Mutating a helical minibinder against a DjlA-domain protein

The target is a co-chaperone DjlA N-terminal domain-containing protein from a Marinimicrobia bacterium, and the sequence used here may be one domain of it. The site is mostly helical, a hydrophobic surface bordered by charged residues, many of them acidic.

Target sequence: MNNKTNTAEVILFNILYMFMNCDFDVLDKEAEIIENTMRELTDEEKKTIESQIKDNENIISKGFDKIKSRTMEMGKLINETKDSEGIKKSFIEVIKAMILIDGVIHKNEKTMFNELCKLWDVESALEIE

Starting minibinder, 77 residues: MKKLSEKNIELLILLRKGQRLGIALQAGKKDPKELIKELKEVFKEIKEVGKEIGDKQFKQIAKDFVEVHSSKFASAA

Structure prediction before any mutation:
Amino acid sequence: MNNKTNTAEVILFNILYMFMNCDFDVLDKEAEIIENTMRELTDEEKKTIESQIKDNENIISKGFDKIKSRTMEMGKLINETKDSEGIKKSFIEVIKAMILIDGVIHKNEKTMFNELCKLWDVESALEIE
Amino acid sequence: MKKLSEKNIELLILLRKGQRLGIALQAGKKDPKELIKELKEVFKEIKEVGKEIGDKQFKQIAKDFVEVHSSKFASAA
């Protein structure tokens, strides 16, 4: 049964989705990132993500506290997946790159990033010099 | 207002592709030699895009990502 691996990849996509939307700005970059990420998923993963999009939008509409809470719940699911240490480190670098994409660190993104790093025990920091 | 560079988007897509290949390599779901070949190509593309990016932070992120995966790559080889 392959659901465990597909579930992890779906969870990681949803975490990225929450980071893209946590500052409440509706930007064309979010649509482009989602579309390009969707191209790399399997057909089964695409169907799963598409069915979850309405749930994601509902969470986002409820504000940052809900976005953060859902993101940490999903991060706990990844943390409970055995032998995911390298995956968490590499995904943190992807999240970091996304947050820094425009050279501005928004407060909500910084808060969620720091909490996720603590949850996953990954040493990383967001700084603009 | 945020400004989105096509090169920054290209880098983000490549980093995610590398991350997914790293997940597959650690999970042992495919032939490790095939996955390492794909990772080498992604690392090459990340380095090439990084040369064209002017942002100091994005250049460092591309470098750090390759370093993280290179240790696993050396271990798998």

All structures and binding effects described here come from computation, and none has been measured.

The starting binder meets the site with two helices. On helix 1, I9, L12, L15, R16, Q19 and I23 cover a patch formed by target I33, I87, F91, V94, M98 and I101. Binder N8 hydrogen-bonds to the backbone of target I101, and binder R20 forms salt bridges with target E9 and E45. On helix 3, binder F58, I61 and F65 lie along the target stretch from S90 to L100. Each trial mutates the baseline, meaning the best design so far, and is compared with it.

Trial 1 combines R16K and K29M, and it scores far below the starting design. Binder R16 rests against target V94 in the baseline, while binder K29 sits in a loop with no lasting target contact. The variant cannot be placed reliably on the target, so there are no new contacts to read. Position 16 is the likelier cause because it lies in the interface, but the trial does not separate the two. Neither mutation is kept.

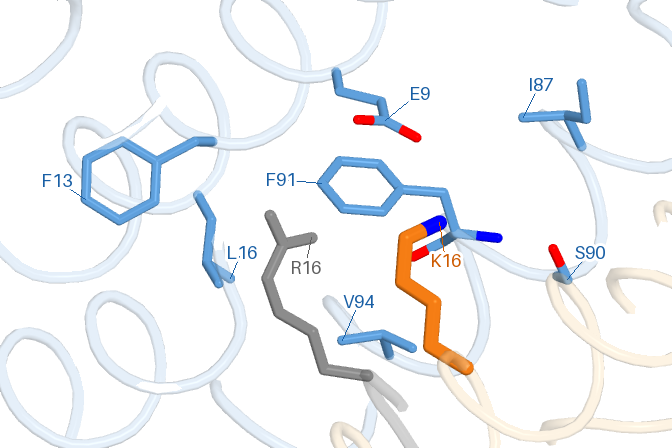
R16K overlaid on the earlier pose near target E9, F13, L16 and V94, with the old side chain gray, the new one orange and target residues blue. Each close-up shows one of several predicted models, with close polar atoms joined by dashes; some don't hold up in repeat predictions, and the text doesn't count them.

Trial 2 makes K3T and Q19T in helix 1, a pair predicted to be very damaging. Binder K3 has no regular partner on the target, whereas binder Q19 lies against target F91. No dependable binding mode emerges for the variant. Threonine is shorter than glutamine and less suited to a helix, so it may fail to reach F91, although K3T could also contribute. The baseline is unchanged.

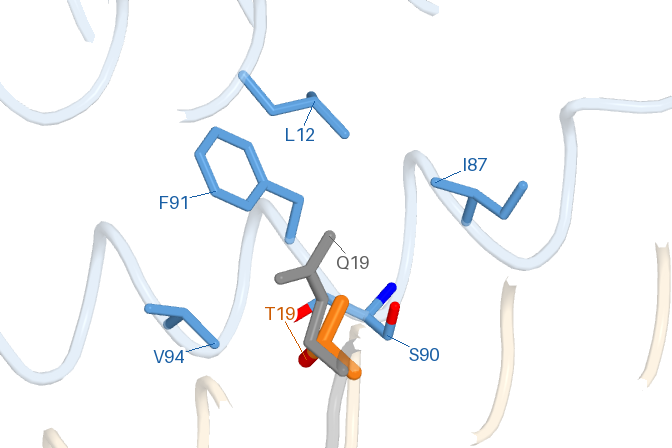
Q19T overlaid on the earlier pose, with target L12, I87, S90, F91 and V94.

In trial 3, L4F and R16K together are strongly disfavored by the calculation. Binder L4 makes no consistent target contact in the baseline, and the variant's position on the target is again uncertain. R16K has now fared badly with two different companions, which suggests that positive charge alone is not enough beside target V94. Lysine lacks arginine's broad, flat end and may fill the space less well. The starting design remains the baseline.

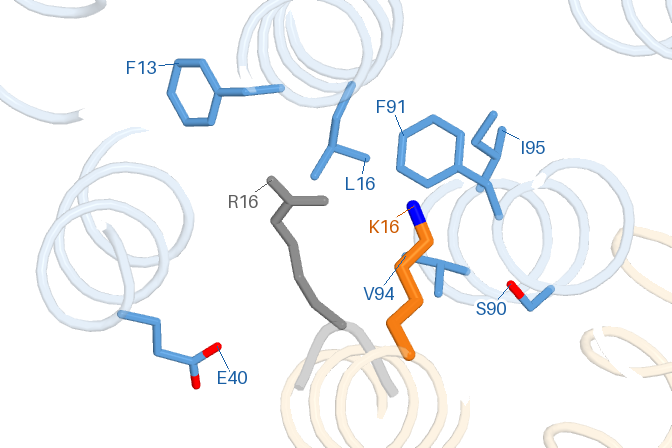
R16K overlaid on the earlier pose, with target F13, L16, E40, F91 and V94.

Trial 4 makes the single mutation F58S in helix 3, and predicted affinity is higher. The phenylalanine lies on target A97 and L100, while the serine holds no persistent contact. The gains appear on helix 1, where binder L4 reaches target D28, binder Q19 reaches target L12, and binder I23 reaches target E9. One inference is that the bulky ring keeps the other helix from settling, so that even a hydrophobic contact can cost more than it provides. F58S enters the baseline.

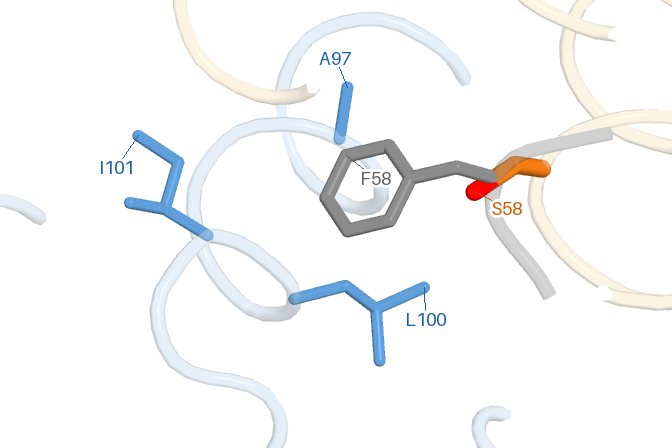
F58S beside target A97, L100 and I101.

Trial 5, V68I in helix 3, is predicted to be tolerated, with no clear gain. Valine touches target K89, and the larger isoleucine touches target S90 as well. Meanwhile binder K2 loses target D102, and binder L4 loses target D28 and K29. The gain and the losses may offset each other, and the baseline keeps V68.

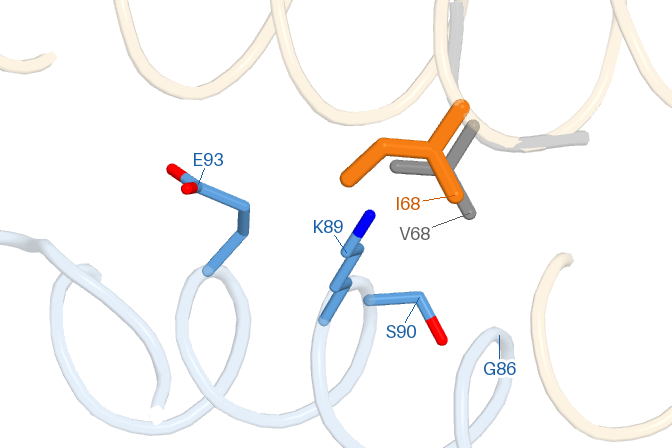
V68I with target G86, K89, S90 and E93.

Trial 6 pairs L4I with N8T near the start of helix 1, and predicted affinity is lower. Binder L4 contacts target D28, K29, I101 and D102, but isoleucine only grazes I101. Binder N8 hydrogen-bonds to the backbone of target L100 and I101, whereas threonine sits against A97, L100 and I101 without those bonds. Elsewhere, binder R20 gains a salt bridge to target E9, while binder K2 and Q19 lose target D102 and L12, respectively. Either the reduced packing or the missing hydrogen bonds could explain the drop, and both mutations are discarded.

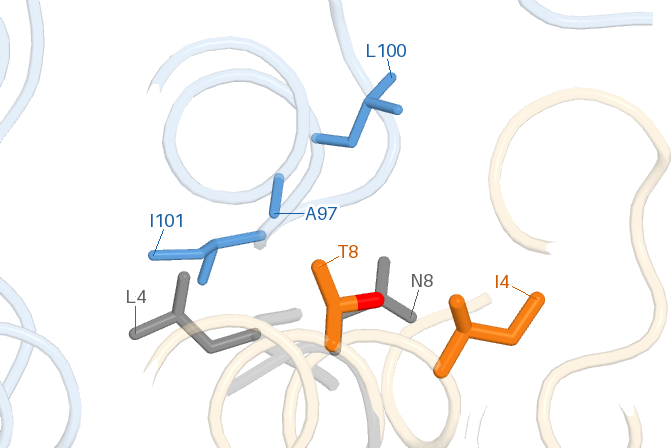
L4I and N8T near target A97, L100 and I101, with the old binder overlaid on the new pose.

Trial 7 introduces S5R and R16F in helix 1 and scores above the baseline. Binder S5 only brushes target I101, while arginine there forms a salt bridge with target E32. In the baseline, binder R16 pairs with target E9 and lies against target L16, T37 and V94. Phenylalanine gives up that salt bridge and settles among target F13, T37, E40 and L41, a partly hydrophobic surface that plausibly suits a ring. Binder Q19, Q57 and V68 also gain contacts, while binder K2 and L4 lose some. The credit cannot be divided between the mutations, and both are carried forward.

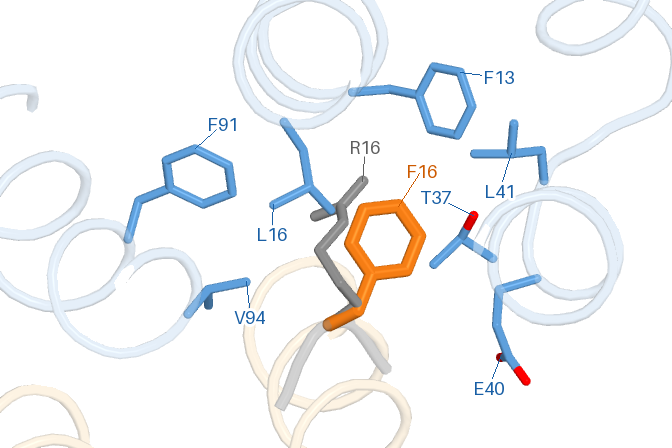
R16F among target F13, L16, T37, E40, L41 and V94.

Trial 8 tests K56I in helix 3, which is predicted to be very harmful. Binder K56 makes only a glancing contact with target E129, yet the variant has no trustworthy placement. The contacts do not explain so large an effect. Lysine may help through its general attraction to an acidic target or by supporting the binder's own fold. K56 stays.

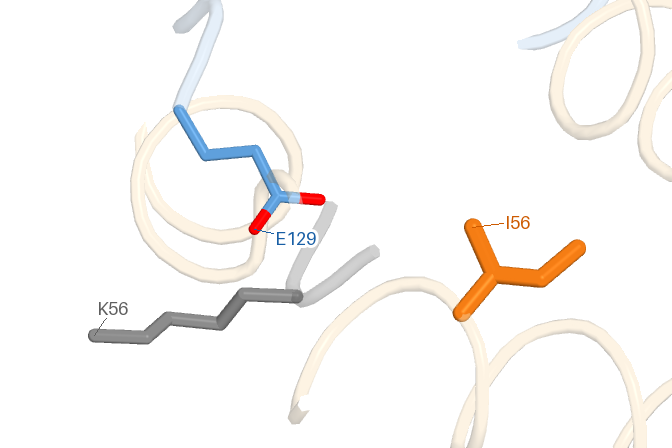
K56I overlaid on the earlier pose, with target E129.

Trial 9 brings R20K in helix 1 and I61V in helix 3, and the calculation favors the pair. In the baseline, binder R20 touches target E40 and L41, hydrogen-bonds to the E40 backbone and forms a salt bridge with target E45. Lysine loses the backbone bond but pairs with both target E9 and E45, which may be a better use of one charge. Binder V61 keeps isoleucine's contacts with target E93 and K96 and adds A97.

The start of helix 1 rearranges too. Binder R5 trades its salt bridge with target E32 for contact with target D102, binder E6 pairs with target K29, and the N8 hydrogen bond moves from target I101 to L100. Binder L12 loses target V94. Both mutations join the baseline, with their separate effects unknown.

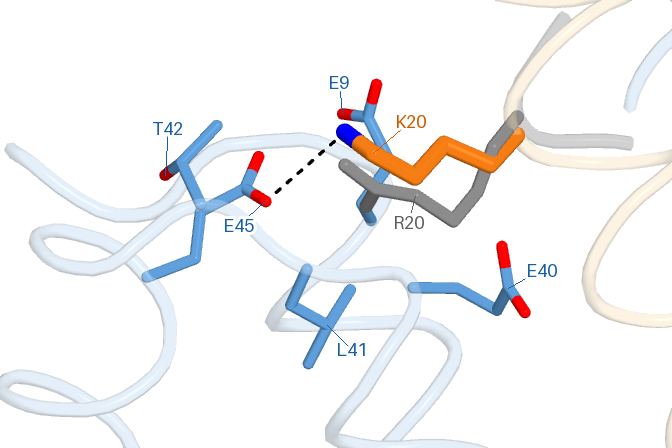
R20K with target E9, E40, L41, T42 and E45.

With G50A and K72F, trial 10 scores below the baseline. Binder position 50, in helix 2, has no settled target contact as either residue. On helix 3, phenylalanine replaces an unengaged lysine and reaches target E85, G86 and K89. Binder R5 gains a salt bridge to target D102 and binder L12 regains target V94, but the binder's E6 salt bridge and N8 hydrogen bond disappear. A ring on this charged edge may be poor compensation, or G50A may alter the fold. Neither is retained.

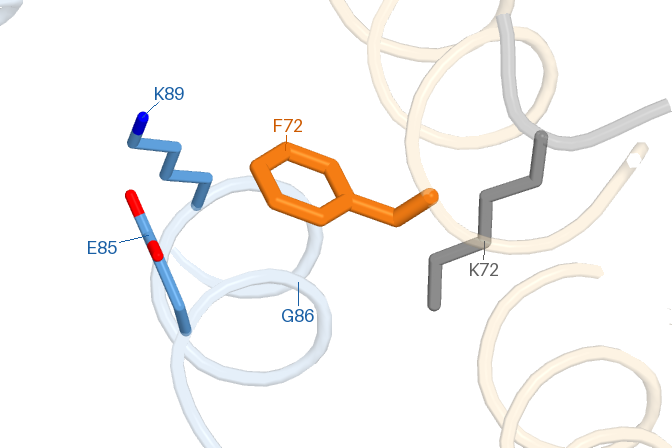
K72F near target E85, G86 and K89, with the old binder overlaid on the new pose.

Trial 11 is L12V alone, in helix 1, and it is predicted to be harmful. Leucine reaches target L16, I33, M98 and I101. Valine keeps the last three and adds target A97, but no longer reaches target L16, and the salt bridge from binder E6 to target K29 is also lost. This hydrophobic pocket appears to need leucine's length, so binder L12 stays.

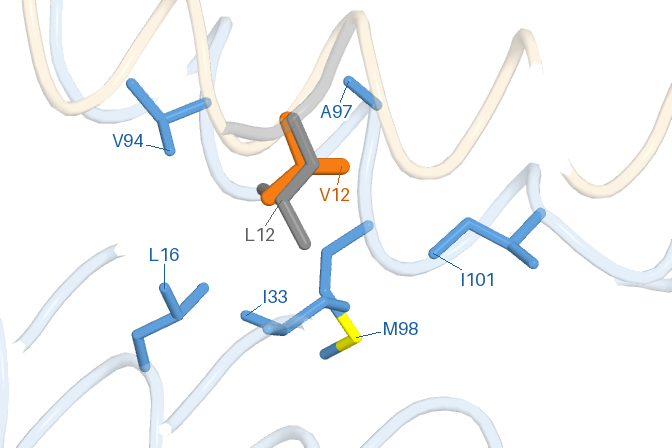
L12V among target L16, I33, V94, A97, M98 and I101.

Trial 12 combines I9M and F16L in helix 1 and is disfavored by the calculation. Methionine keeps isoleucine's contacts with target K29 and I101 and adds I33. Leucine at binder position 16 touches only target V94, abandoning the ring's contacts with target F13, T37, E40 and L41. Binder L12 also loses target L16, and binder E6 loses its salt bridge. Removal of the ring is the more plausible cause, though I9M is not cleared. The baseline stands.

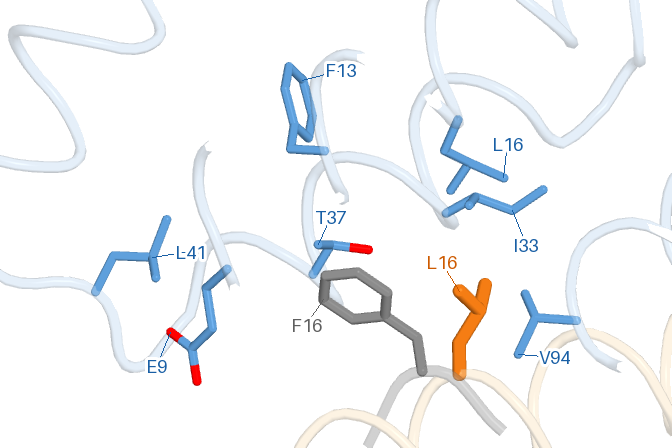
F16L with target F13, L16, T37, L41 and V94.

Trial 13 makes I23L in helix 1, which is predicted to be harmless but no real improvement. Both side chains lie against target E9 and I87, and leucine adds target A8. Binder M1 also picks up target V26. Position 23 seems to accept either branching pattern, and I23 is kept.

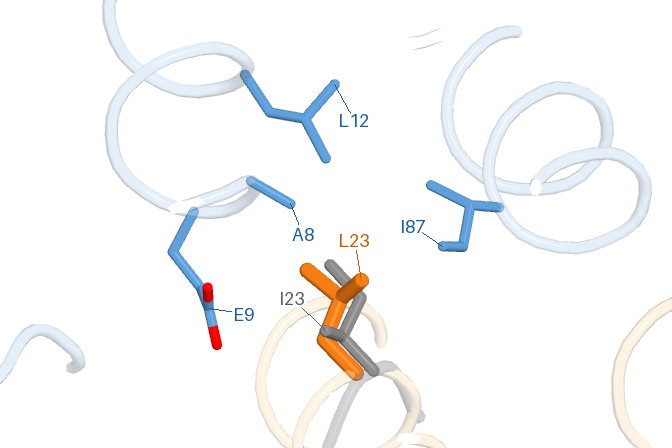
I23L beside target A8, E9, L12 and I87.

For trial 14, I9F with F65N, predicted affinity is far lower. In the baseline, binder I9 on helix 1 fits against target K29 and I101, and binder F65 on helix 3 covers target S90, E93 and V94. The variant yields no credible complex. A ring may crowd position 9, and a small polar asparagine may leave the surface under position 65 uncovered, but the trial cannot tell these apart. Both mutations are dropped.

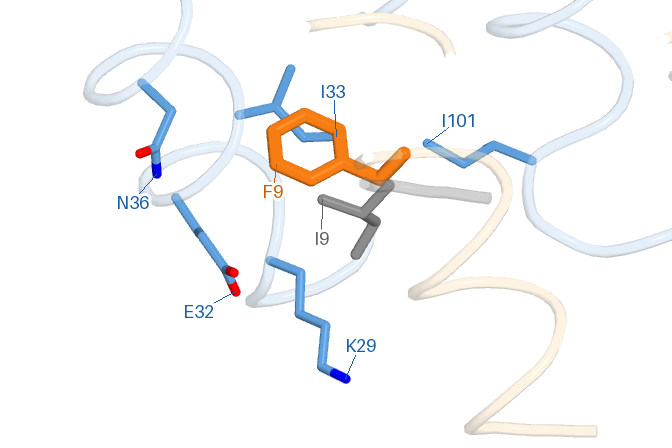
I9F overlaid on the earlier pose, with target K29, E32, I33, N36 and I101.

Trial 15 joins N8L with K56Y and scores far below the baseline. Binder N8 hydrogen-bonds to the backbone of target L100 and touches target I101, while binder K56 now has no stable partner. The variant's binding mode is unresolved. A leucine side chain cannot make asparagine's hydrogen bond, but replacing K56 alone is already very damaging in the prediction for trial 8, so either mutation could be responsible. Neither is adopted.

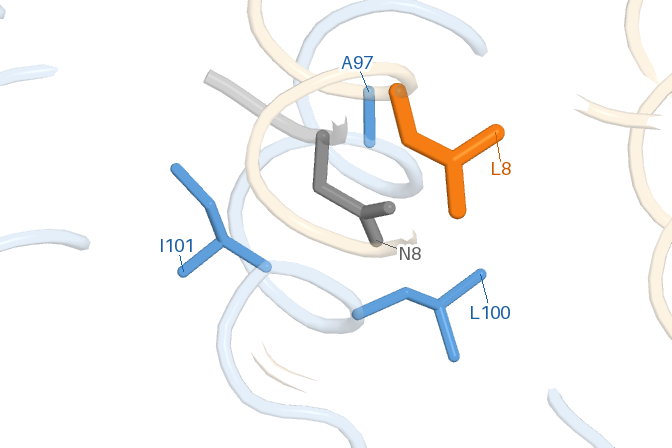
N8L overlaid on the earlier pose, with target A97, L100 and I101.

Trial 16 repeats V68I on the current baseline and scores about level with it. Valine here touches target S90, and isoleucine adds target K89. As in trial 5, a little more contact at this edge brings no clear predicted benefit, and V68 remains.

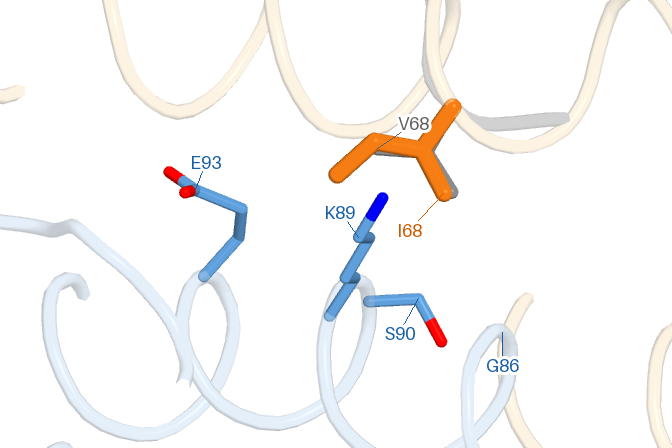
V68I next to target G86, K89, S90 and E93.

The best design overall is the one from trial 9, carrying S5R, R16F, R20K, F58S and I61V. It scores far above the starting design, and its interface is predicted with confidence.

Final sequence: MKKLREKNIELLILLFKGQKLGIALQAGKKDPKELIKELKEVFKEIKEVGKEIGDKQSKQVAKDFVEVHSSKFASAA

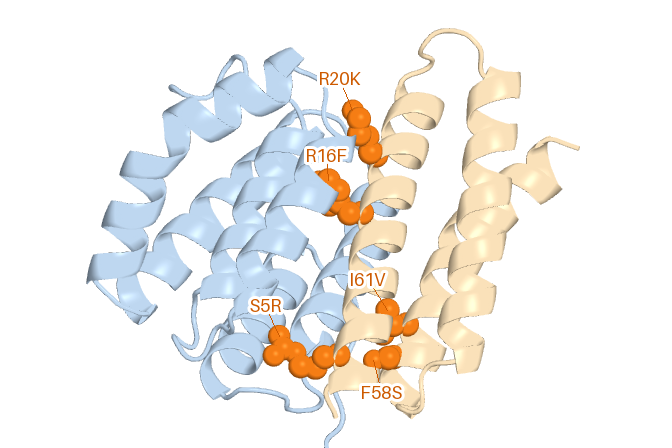
The whole final complex, with the target pale blue, the binder pale orange and the side chains that differ from the start as orange spheres.

The predictions favor a binder whose helix 1 fills the hydrophobic middle of the site. That means leucine rather than valine at position 12, reaching target L16, I33, M98 and I101, and phenylalanine at 16, against target F13, T37 and L41. Polar residues flank this core in the best design: binder N8 bonds to the target backbone at L100, binder Q19 bonds around target I87, S90 and F91, and binder K20 sits between target E9 and E45. Binder R5 and E6 meet target D102 and K29. On helix 3, the favored arrangement has serine rather than phenylalanine at 58, valine at 61, and F65 over target S90, E93 and V94, with K56 retained despite its sparse contacts.

The evidence is most direct for binder positions 12, 56 and 58, where single mutations change the outcome. Positions 23 and 68 tolerate the conservative swaps tried, and the preferences at the other mutated positions rest on paired mutations. With that caution, the predictions argue against lysine or leucine at 16, loss of the amides at 8 and 19, a ring at 9 together with a small polar residue at 65, and hydrophobic replacements for K56. They also show no reward for adding bulk at edge positions 68 and 72.